A nanobody against FABP1, one trial at a time

Target, FABP1 from Parachela (possibly one domain of it): MERKTASHNWSGVYKHESDDNLEAYERARAQQLTEEQLKVILDQHPVVEIRQDGDNFYMKTTLNFRPVQELKFTLGHEWFTTTPDGRKISNVFLVDGNRLIQRQTDEQENFIEYIREFKNDKMYLELRRGPVVARRCFKKVPGL
Binder, a nanobody, numbered sequentially along the chain as the target is: EVQLVESGGGLVQAGGSLRLSCVASGITLNNGWNAWYRQPPGNERDWVATIKQGDIKYADSVKGRFTVSRDNAKNTLYLQMNSLEPEDTATYYCWDEVFEIWGQGTLVTVSS

In silico complex, binder last:
């Protein structure tokens, strides 16, 4: 089991390129998703910027040149957030080889993982909801 | 273009009130969850309030003082903040469940 000490530096700008099974994942994730909403989601091509200094990360996601999410984290360091329905969630980022793993654990010790696998000039984001698995492919922008 | 934009923050004395707005563009706020979170200086982002259709929830620290509402015709989420305390000082963010996006935040400073 791997946790800390990133052996690689994944700093870079990663542009969305393609998806596999994203529609099924989004329908499983979001209740009452309309066809119009789904079309907007499937048409999004996010850009992910990663700035890494050892075990310290800054990760920013942009849509149409506007930031829509920013995360600052240190590998292995746990922090807590509250879901919109009022439940406490533990968050941690871990490393296992070429995978950056985001684990979210509820108070009943159930957890969800978002896995980013870095291979060649690409980053693959695995999204899971029950038996439904989707994968988003991002390509690293050269020289950035 | 998809974004959420918060406004209405500022400097206010303890005991005062502010009304925050979050305007969505490129997406339609819907019957899903919309929420306000806040991040105090040097601290983690904390949940404040959630509205989902006819269901509204508040963090214990703001119950009775804050009111969340949503005007779907204006594509806008609101947070009415009354009886403000210095501990309410934070950058306030709105969030949308369907698109899983955050706004860029609006700063609220409550002076004692």
């Amino acid at each position: 089991m791997e946790r800390k000490t990133a052996s690689h530096n994944w700093s870079g700008v990663y542009k969305h390129e393609s998806d596999d099974n994203l529609e099924a994942y989004e329908r499983a994730r979001a209740q009452q998703l309309t066809e119009e909403q789904l079309k907007v989601i499937l048409d999004q091509h996010p850009v992910v910027e990663i700035r890494q200094d050892g075990d310290n990360f800054y990760m920013k996601t942009t849509l149409n040149f506007r930031p829509v999410q920013e995360l600052k984290f240190t590998l292995g360091h746990e922090w807590f957030t509250t879901t919109p329905d009022g439940r406490k969630i533990s968050n941690v980022f871990l490393v296992d080889g070429n995978r950056l793993i985001q684990r979210q654990t509820d108070e009943q010790e159930n957890f969800i993982e978002y896995i980013r696998e870095f291979k060649n000039d690409k980053m693959y984001l695995e999204l899971r909801r029950g038996p439904v698995v989707a994968r988003r492919c991002f390509k690293k922008v050269p020289g950035l | 273009e998809v974004q959420l934009v918060e406004s209405g923050g500022g400097l206010v004395q303890a005991g005062g009130s502010l009304r925050l707005s979050c305007v969505a563009s490129g997406i339609t706020l819907n019957n899903g969850w919309n929420a306000w979170y806040r991040q105090p200086p040097g601290n983690e982002r904390d949940w404040v309030a959630t509205i989902k259709q006819g269901d509204i929830k508040y963090a214990d620290s703001v119950k009775g003082r804050f009111t969340v509402s949503r005007d779907n015709a204006k594509n806008t989420l609101y947070l009415q903040m009354n009886s403000l305390e210095p501990e309410d000082t934070a950058t306030y963010y709105c969030w949308d469940e369907v698109f899983e996006i955050w706004g860029q935040g609006t700063l609220v400073t409550v002076s004692s």

Every structure and every binding outcome described here is computed from models of the target and binder together; none has been measured.

Trial 1. The first mutations are N30Y in CDR1 and I101A in CDR3, made together on the starting design. Predicted affinity hardly changes, so the incumbent stays as it is. Binder N30 only grazes the target, and so does Y30. I101 rests against target V68, a strand residue, and the smaller A101 loses that contact. Nearby, V98 gains contact with target L33, which may offset the loss.

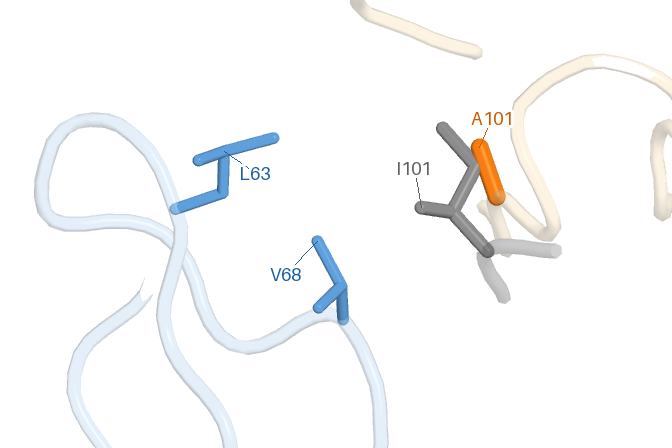
Close-up of I101A, with the old side chain in gray, the new one in orange and target residues L63 and V68 in blue. Throughout, dashed lines are the polar contacts of just the one model drawn; the discussion ignores those that don't recur across predictions.

Trial 2. Next come E97Y+F99L, both in CDR3. The calculation again sees no real difference, and the incumbent is kept. The backbone of residue 97 hydrogen-bonds to target R29 before and after; Y97 adds a side-chain hydrogen bond to the backbone of R29 and touches A30. F99 sits against Q37, V40 and I41 on the target's helices, while L99 keeps only V40 and I41. Leucine is still hydrophobic, which probably limits the cost.

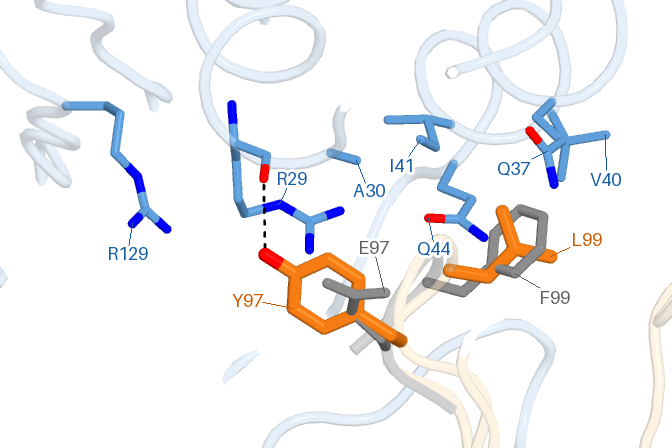
Close-up of E97Y and F99L, with target residues R29, A30, Q37, V40, I41, Q44 and R129.

Trial 3. W95Y+I101L changes two more CDR3 positions. The pair is predicted to be harmless, with no gain to carry forward. W95 lies against target P84 and I101 against V68, and both replacements hold the same contacts. Each swap keeps the character of the side chain, aromatic for aromatic and aliphatic for aliphatic, which likely explains the level result.

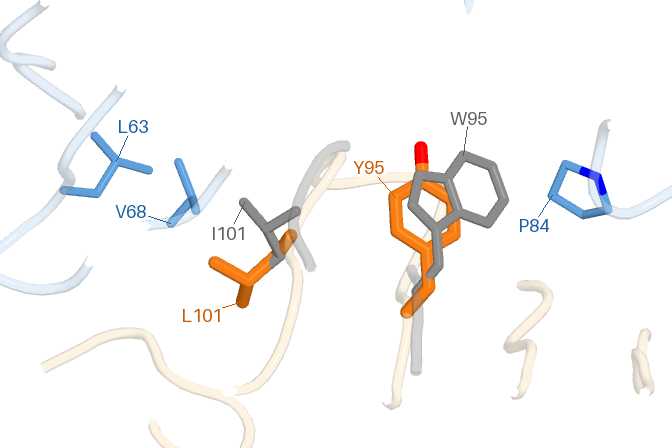
Close-up of W95Y and I101L, with target residues L63, V68 and P84.

Trial 4. V98I+E100Q also falls in CDR3. The modelled interaction gets stronger, and both mutations enter the incumbent. V98 touches target Q37, while the larger I98 reaches Q32 and L33 as well, still hydrogen-bonding to R29 through its backbone. E100 forms a salt bridge with R29; Q100 gives that up but stays against the same residue. The extra hydrophobic contact of isoleucine may outweigh the lost charge pair, though the two mutations are not tested apart.

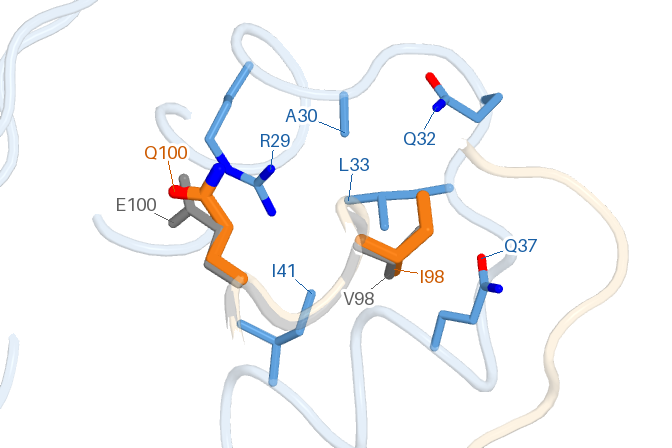
Close-up of V98I and E100Q, with target residues R29, A30, Q32, L33, Q37 and I41.

Trial 5. G26I in CDR1, K57S in CDR2 and I101K in CDR3 are combined. Predicted affinity falls steeply, and the incumbent is unchanged. Residue 26 only brushes target V40 either way, and K101 still lies against V68. The clearest loss is at position 57: K57 hydrogen-bonds to the backbone of target D85 and rests against it, whereas S57 does not reach the target. Removing a positive charge beside an acidic residue probably hurts.

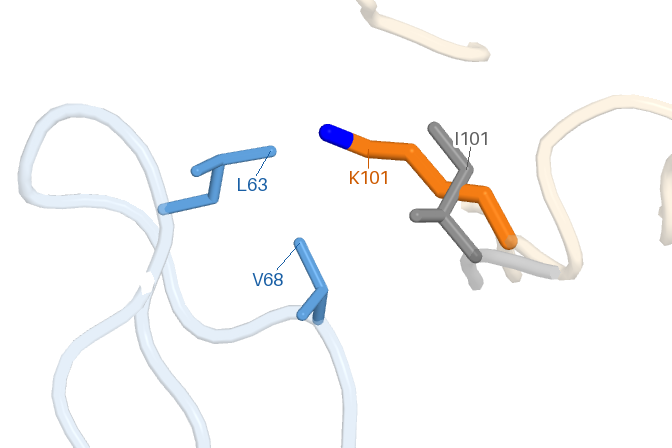
Close-up of I101K, with target residues L63 and V68.

Trial 6. Attention turns to CDR2 with T50Y+K57R. The calculation disfavors the pair, so T50 and K57 remain. T50 hydrogen-bonds to the backbone of target P84; Y50 loses that bond but covers both P84 and D85. R57 keeps the hydrogen bond to the backbone of D85 but sits less closely against it. Binder A35 and Y37 even gain contact with P84, so the contacts do not explain the drop.

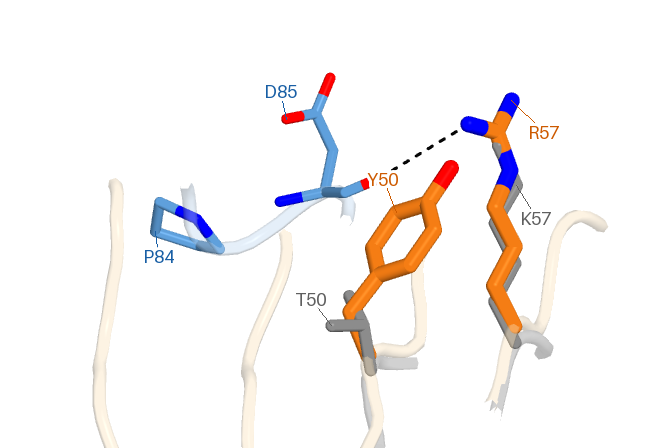
Close-up of T50Y and K57R, with target residues P84 and D85.

Trial 7. T50Y returns, this time with G54S, also in CDR2. The result is expected to reduce affinity, and neither mutation is kept. Y50 again spreads over target P84 and D85 in place of T50's hydrogen bond, while residue 54 touches nothing on the target before or after. K57 loses its contact with D85. That loss may contribute, but the pair cannot show which mutation is responsible.

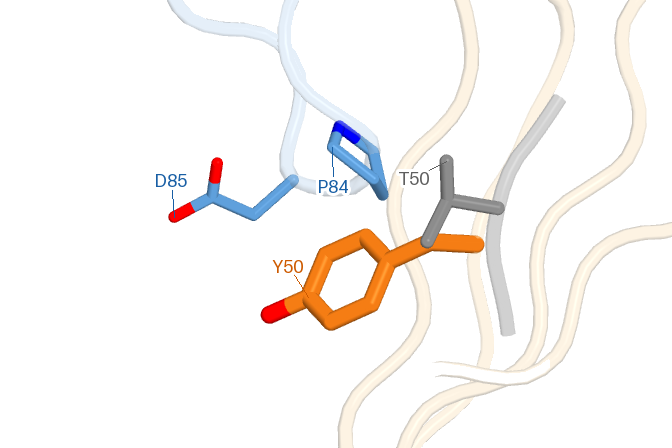
Close-up of T50Y, with target residues P84 and D85.

Trial 8. I98L+F99W alters neighbouring hydrophobic residues in CDR3. The modelled interaction gets far weaker, and the incumbent stands. I98 touches target Q32, L33 and Q37, and F99 touches Q37, V40 and I41. With both replaced, the model no longer places the binder reliably, so no new contacts can be read. Tryptophan's greater bulk may be too much for the space F99 fills, but that remains a guess.

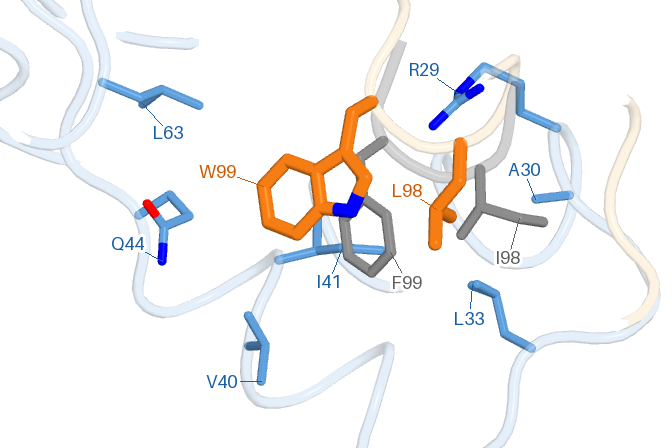
Close-up of I98L and F99W, with target residues R29, A30, L33, V40, I41, Q44 and L63.

Trial 9. T50Y+K57R is tried again, now with E97G in CDR3. Predicted affinity rises, and all three mutations join the incumbent. Y50 covers target P84 and D85, and R57 now adds a salt bridge with D85 that was absent in trial 6. G97 gives up E97's hydrogen bond to Q32 but keeps the backbone one to R29. Since trial 6 had the other two mutations alone, E97G makes the difference in this setting. How it does so is unclear, though the new charge pair at D85 likely helps.

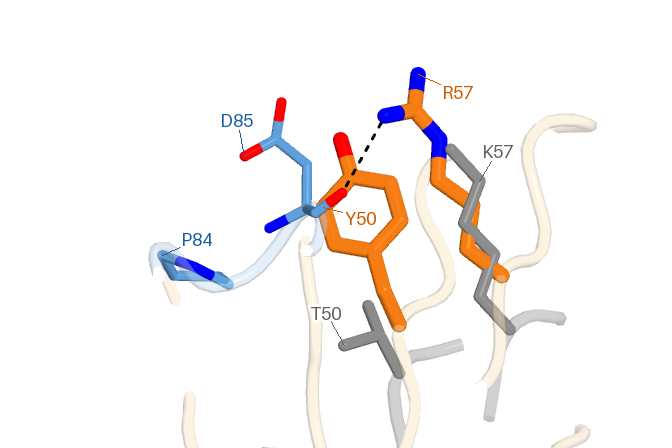
Close-up of T50Y and K57R, with target residues P84 and D85.

Trial 10. Q100T+I101P changes adjacent CDR3 residues. The pair is predicted to be very harmful, and the incumbent is retained. Q100 lies against target R29, but the shorter T100 only skims Q44 and V68. P101 gains contact with L63, R66 and V68, yet the whole binder shifts, and A35 and W47 lose contacts with P84 and D85. Threonine's smaller size may account for the lost hold on R29.

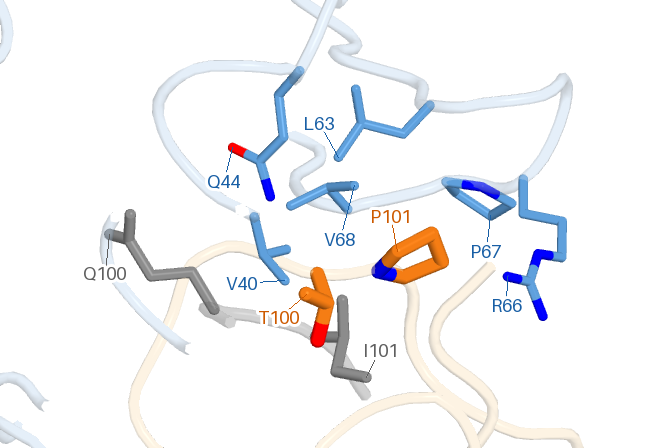
Close-up of Q100T and I101P, the old binder laid onto the new pose, with target residues V40, Q44, L63, R66, P67 and V68.

Trial 11. Y50V in CDR2 is paired with F99Y in CDR3. The calculation strongly disfavors this design, and the incumbent stays. Both new residues touch the same target residues as before: P84 and D85 for V50, and Q37, V40 and I41 for Y99. Elsewhere, R57 loses its salt bridge with D85. Tyrosine's hydroxyl also brings polarity to a largely hydrophobic patch, a possible cost that the contact pattern alone does not show.

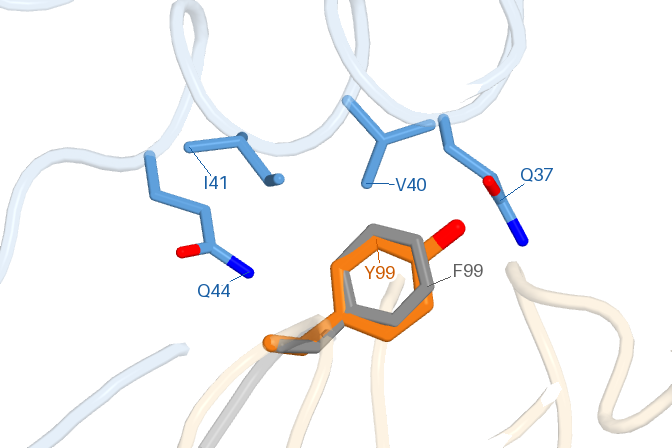
Close-up of F99Y, with target residues Q37, V40, I41 and Q44.

Trial 12. I98G+I101L is a further CDR3 pair. Predicted affinity drops heavily, and nothing is carried forward. I98 rests against target L33 and Q37, while G98 merely skims that area and loses its backbone hydrogen bond to R29. L101 moves to V40 as the binder shifts, and R57 loses contact with D85. Glycine has no side chain to fill the hydrophobic contact, which is probably part of the problem.

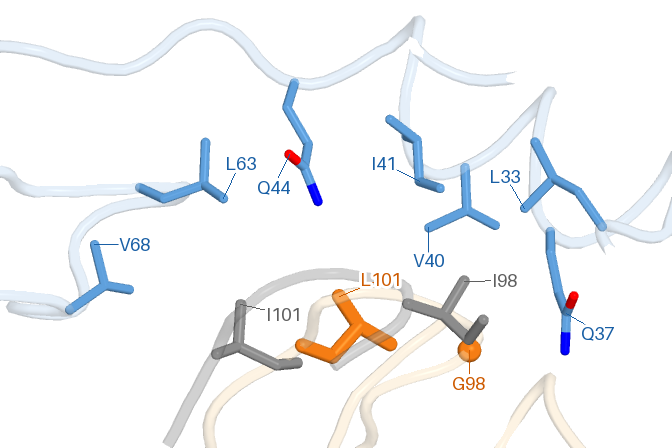
Close-up of I98G and I101L, with target residues L33, Q37, V40, I41, Q44, L63 and V68.

Trial 13. G32A in CDR1 and G54S in CDR2 are made together. They are favored by the calculation, and both are added to the incumbent. Neither position touches the target before or after, and binder Q53 even loses a hydrogen bond to target Q32. The contacts therefore give no reason for the gain. An effect within the binder's own loops is possible, but nothing here demonstrates it.

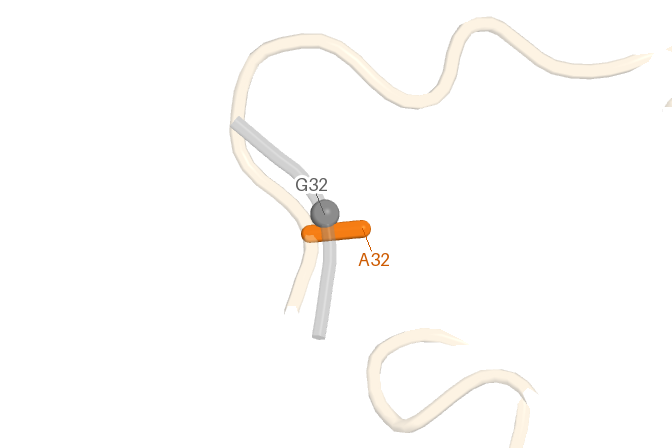
Close-up of G32A, where no target residue is near enough to be drawn.

Trial 14. R57P in CDR2 is joined by F99N in CDR3. The modelled interaction weakens greatly, and the incumbent remains. R57 holds target D85 through a salt bridge and a hydrogen bond to its backbone; F99 covers Q37, V40 and I41. The model cannot settle the variant on the target, so its contacts are unknown. Proline cannot replace arginine's positive charge, a likely part of the loss.

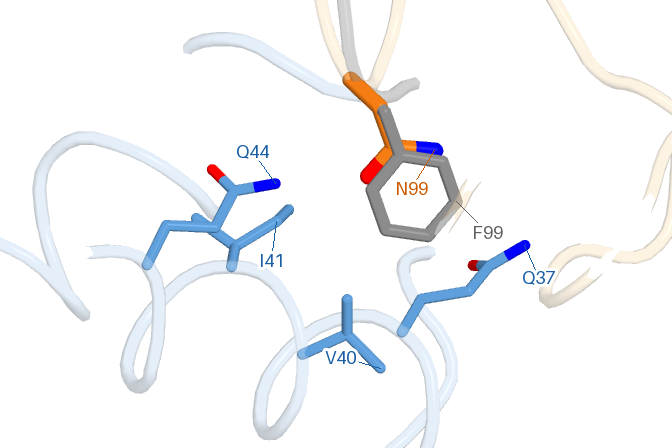
Close-up of F99N, laid onto the earlier design's pose, with target residues Q37, V40, I41 and Q44.

Trial 15. Y50T in CDR2 comes with Q100L in CDR3. Predicted affinity falls a long way, and Y50 and Q100 are kept. T50 recovers a hydrogen bond to the backbone of target P84 but loses contact with D85, and binder A35 and Y37 come away from P84. L100 still lies against R29. Threonine is much smaller than tyrosine and has no ring, so it probably covers this loop less well.

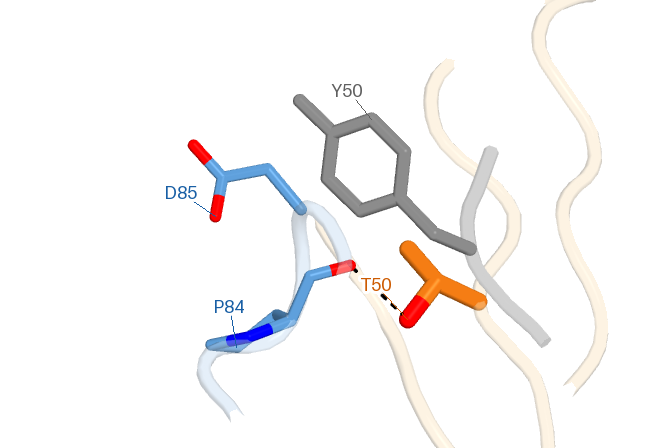
Close-up of Y50T, with target residues P84 and D85.

Trial 16. W33Y in CDR1 is tested with F99I in CDR3. The pair is expected to reduce affinity, and the incumbent holds. W33 sits against target A30, a contact the smaller Y33 does not make. I99 keeps F99's contacts with Q37, V40 and I41, but it is not aromatic. The lost contact at A30 may matter, although F99I could equally contribute.

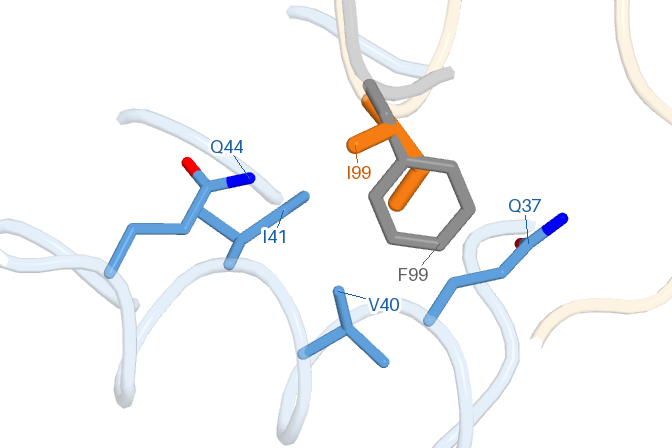
Close-up of F99I, with target residues Q37, V40, I41 and Q44.

Trial 17. W33Y appears again, now beside Y50T. The combination is predicted to be severely harmful, leaving the incumbent untouched. Y33 moves from target A30 to P84, and T50 trades contact with D85 for a hydrogen bond to the backbone of P84. As in trial 15, A35 and Y37 lose P84. New hydrogen bonds from binder Q3 to R66 and Q53 to Q32 do not rescue the design; the smaller side chain at position 50 is a likely weakness.

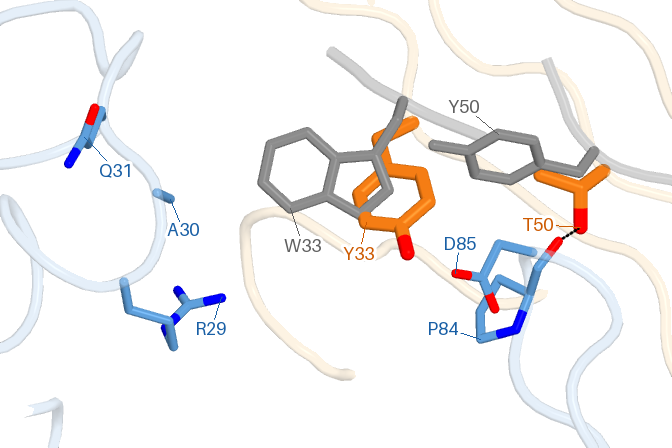
Close-up of W33Y and Y50T, with target residues R29, A30, Q31, P84 and D85.

Trial 18. R57K in CDR2 is combined with G97D in CDR3. The calculation disfavors them by a wide margin, and neither is adopted. R57 binds target D85 by salt bridge and hydrogen bond, while K57 only skims it. D97 gains a salt bridge with R29 and keeps the backbone hydrogen bond, yet the result is still poor. Lysine is also positively charged, so charge alone seems not to be enough at position 57.

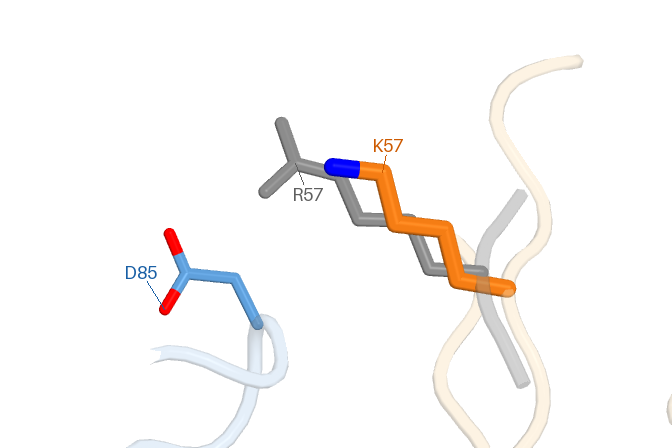
Close-up of R57K, with target residue D85.

The best design overall is the incumbent left by trial 13. It carries T50Y, K57R, E97G, V98I, E100Q, G32A and G54S, and its predicted affinity is far above that of the starting design.

Final design: EVQLVESGGGLVQAGGSLRLSCVASGITLNNAWNAWYRQPPGNERDWVAYIKQSDIRYADSVKGRFTVSRDNAKNTLYLQMNSLEPEDTATYYCWDGIFQIWGQGTLVTVSS

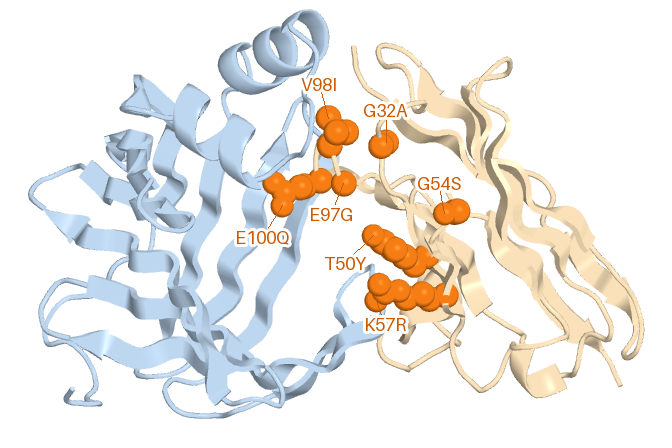
The whole final complex, with the target in pale blue, the binder in pale orange and the changed side chains as orange spheres.

What the predictions favor for this target is a binder that holds two neighbouring regions at once. The first is the loop at P84 and D85. Y50 covers both residues, W47 supports it, and R57 pairs with the acidic D85. Here a large aromatic at 50 and an arginine at 57 look best, but only in the right company: T50Y+K57R does worse until E97G is added. Once they are in place, every design that replaces either one falls far behind, though always with a second mutation present.

The second region is the helical surface around Q37, V40 and I41, with L33 and R29 beside it. It calls for hydrophobic side chains at 98 and 99. Isoleucine at 98 belongs to a favored pair, while designs with leucine or glycine there do much worse. Phenylalanine at 99 is never improved upon: leucine comes out level in an early pair, isoleucine loses, and tryptophan, tyrosine and asparagine all appear in designs that lose heavily. At 97, glycine leaves the backbone free to bond with R29, and adding an acid for a salt bridge does not help. Glutamine at 100 suits R29 without a charge, though its gain arrived together with V98I.

Other positions are less decisive. W33 is best left alone, since both designs with tyrosine there lose. Position 101 tolerates alanine or leucine in early pairs, while lysine and proline appear only in poor designs. Above all, the predictions advise against shrinking residue 50, giving up arginine at 57, or putting polar groups at 99. They also warn that a new contact is no guarantee of a better design, and that G32A+G54S helps without touching the target at all.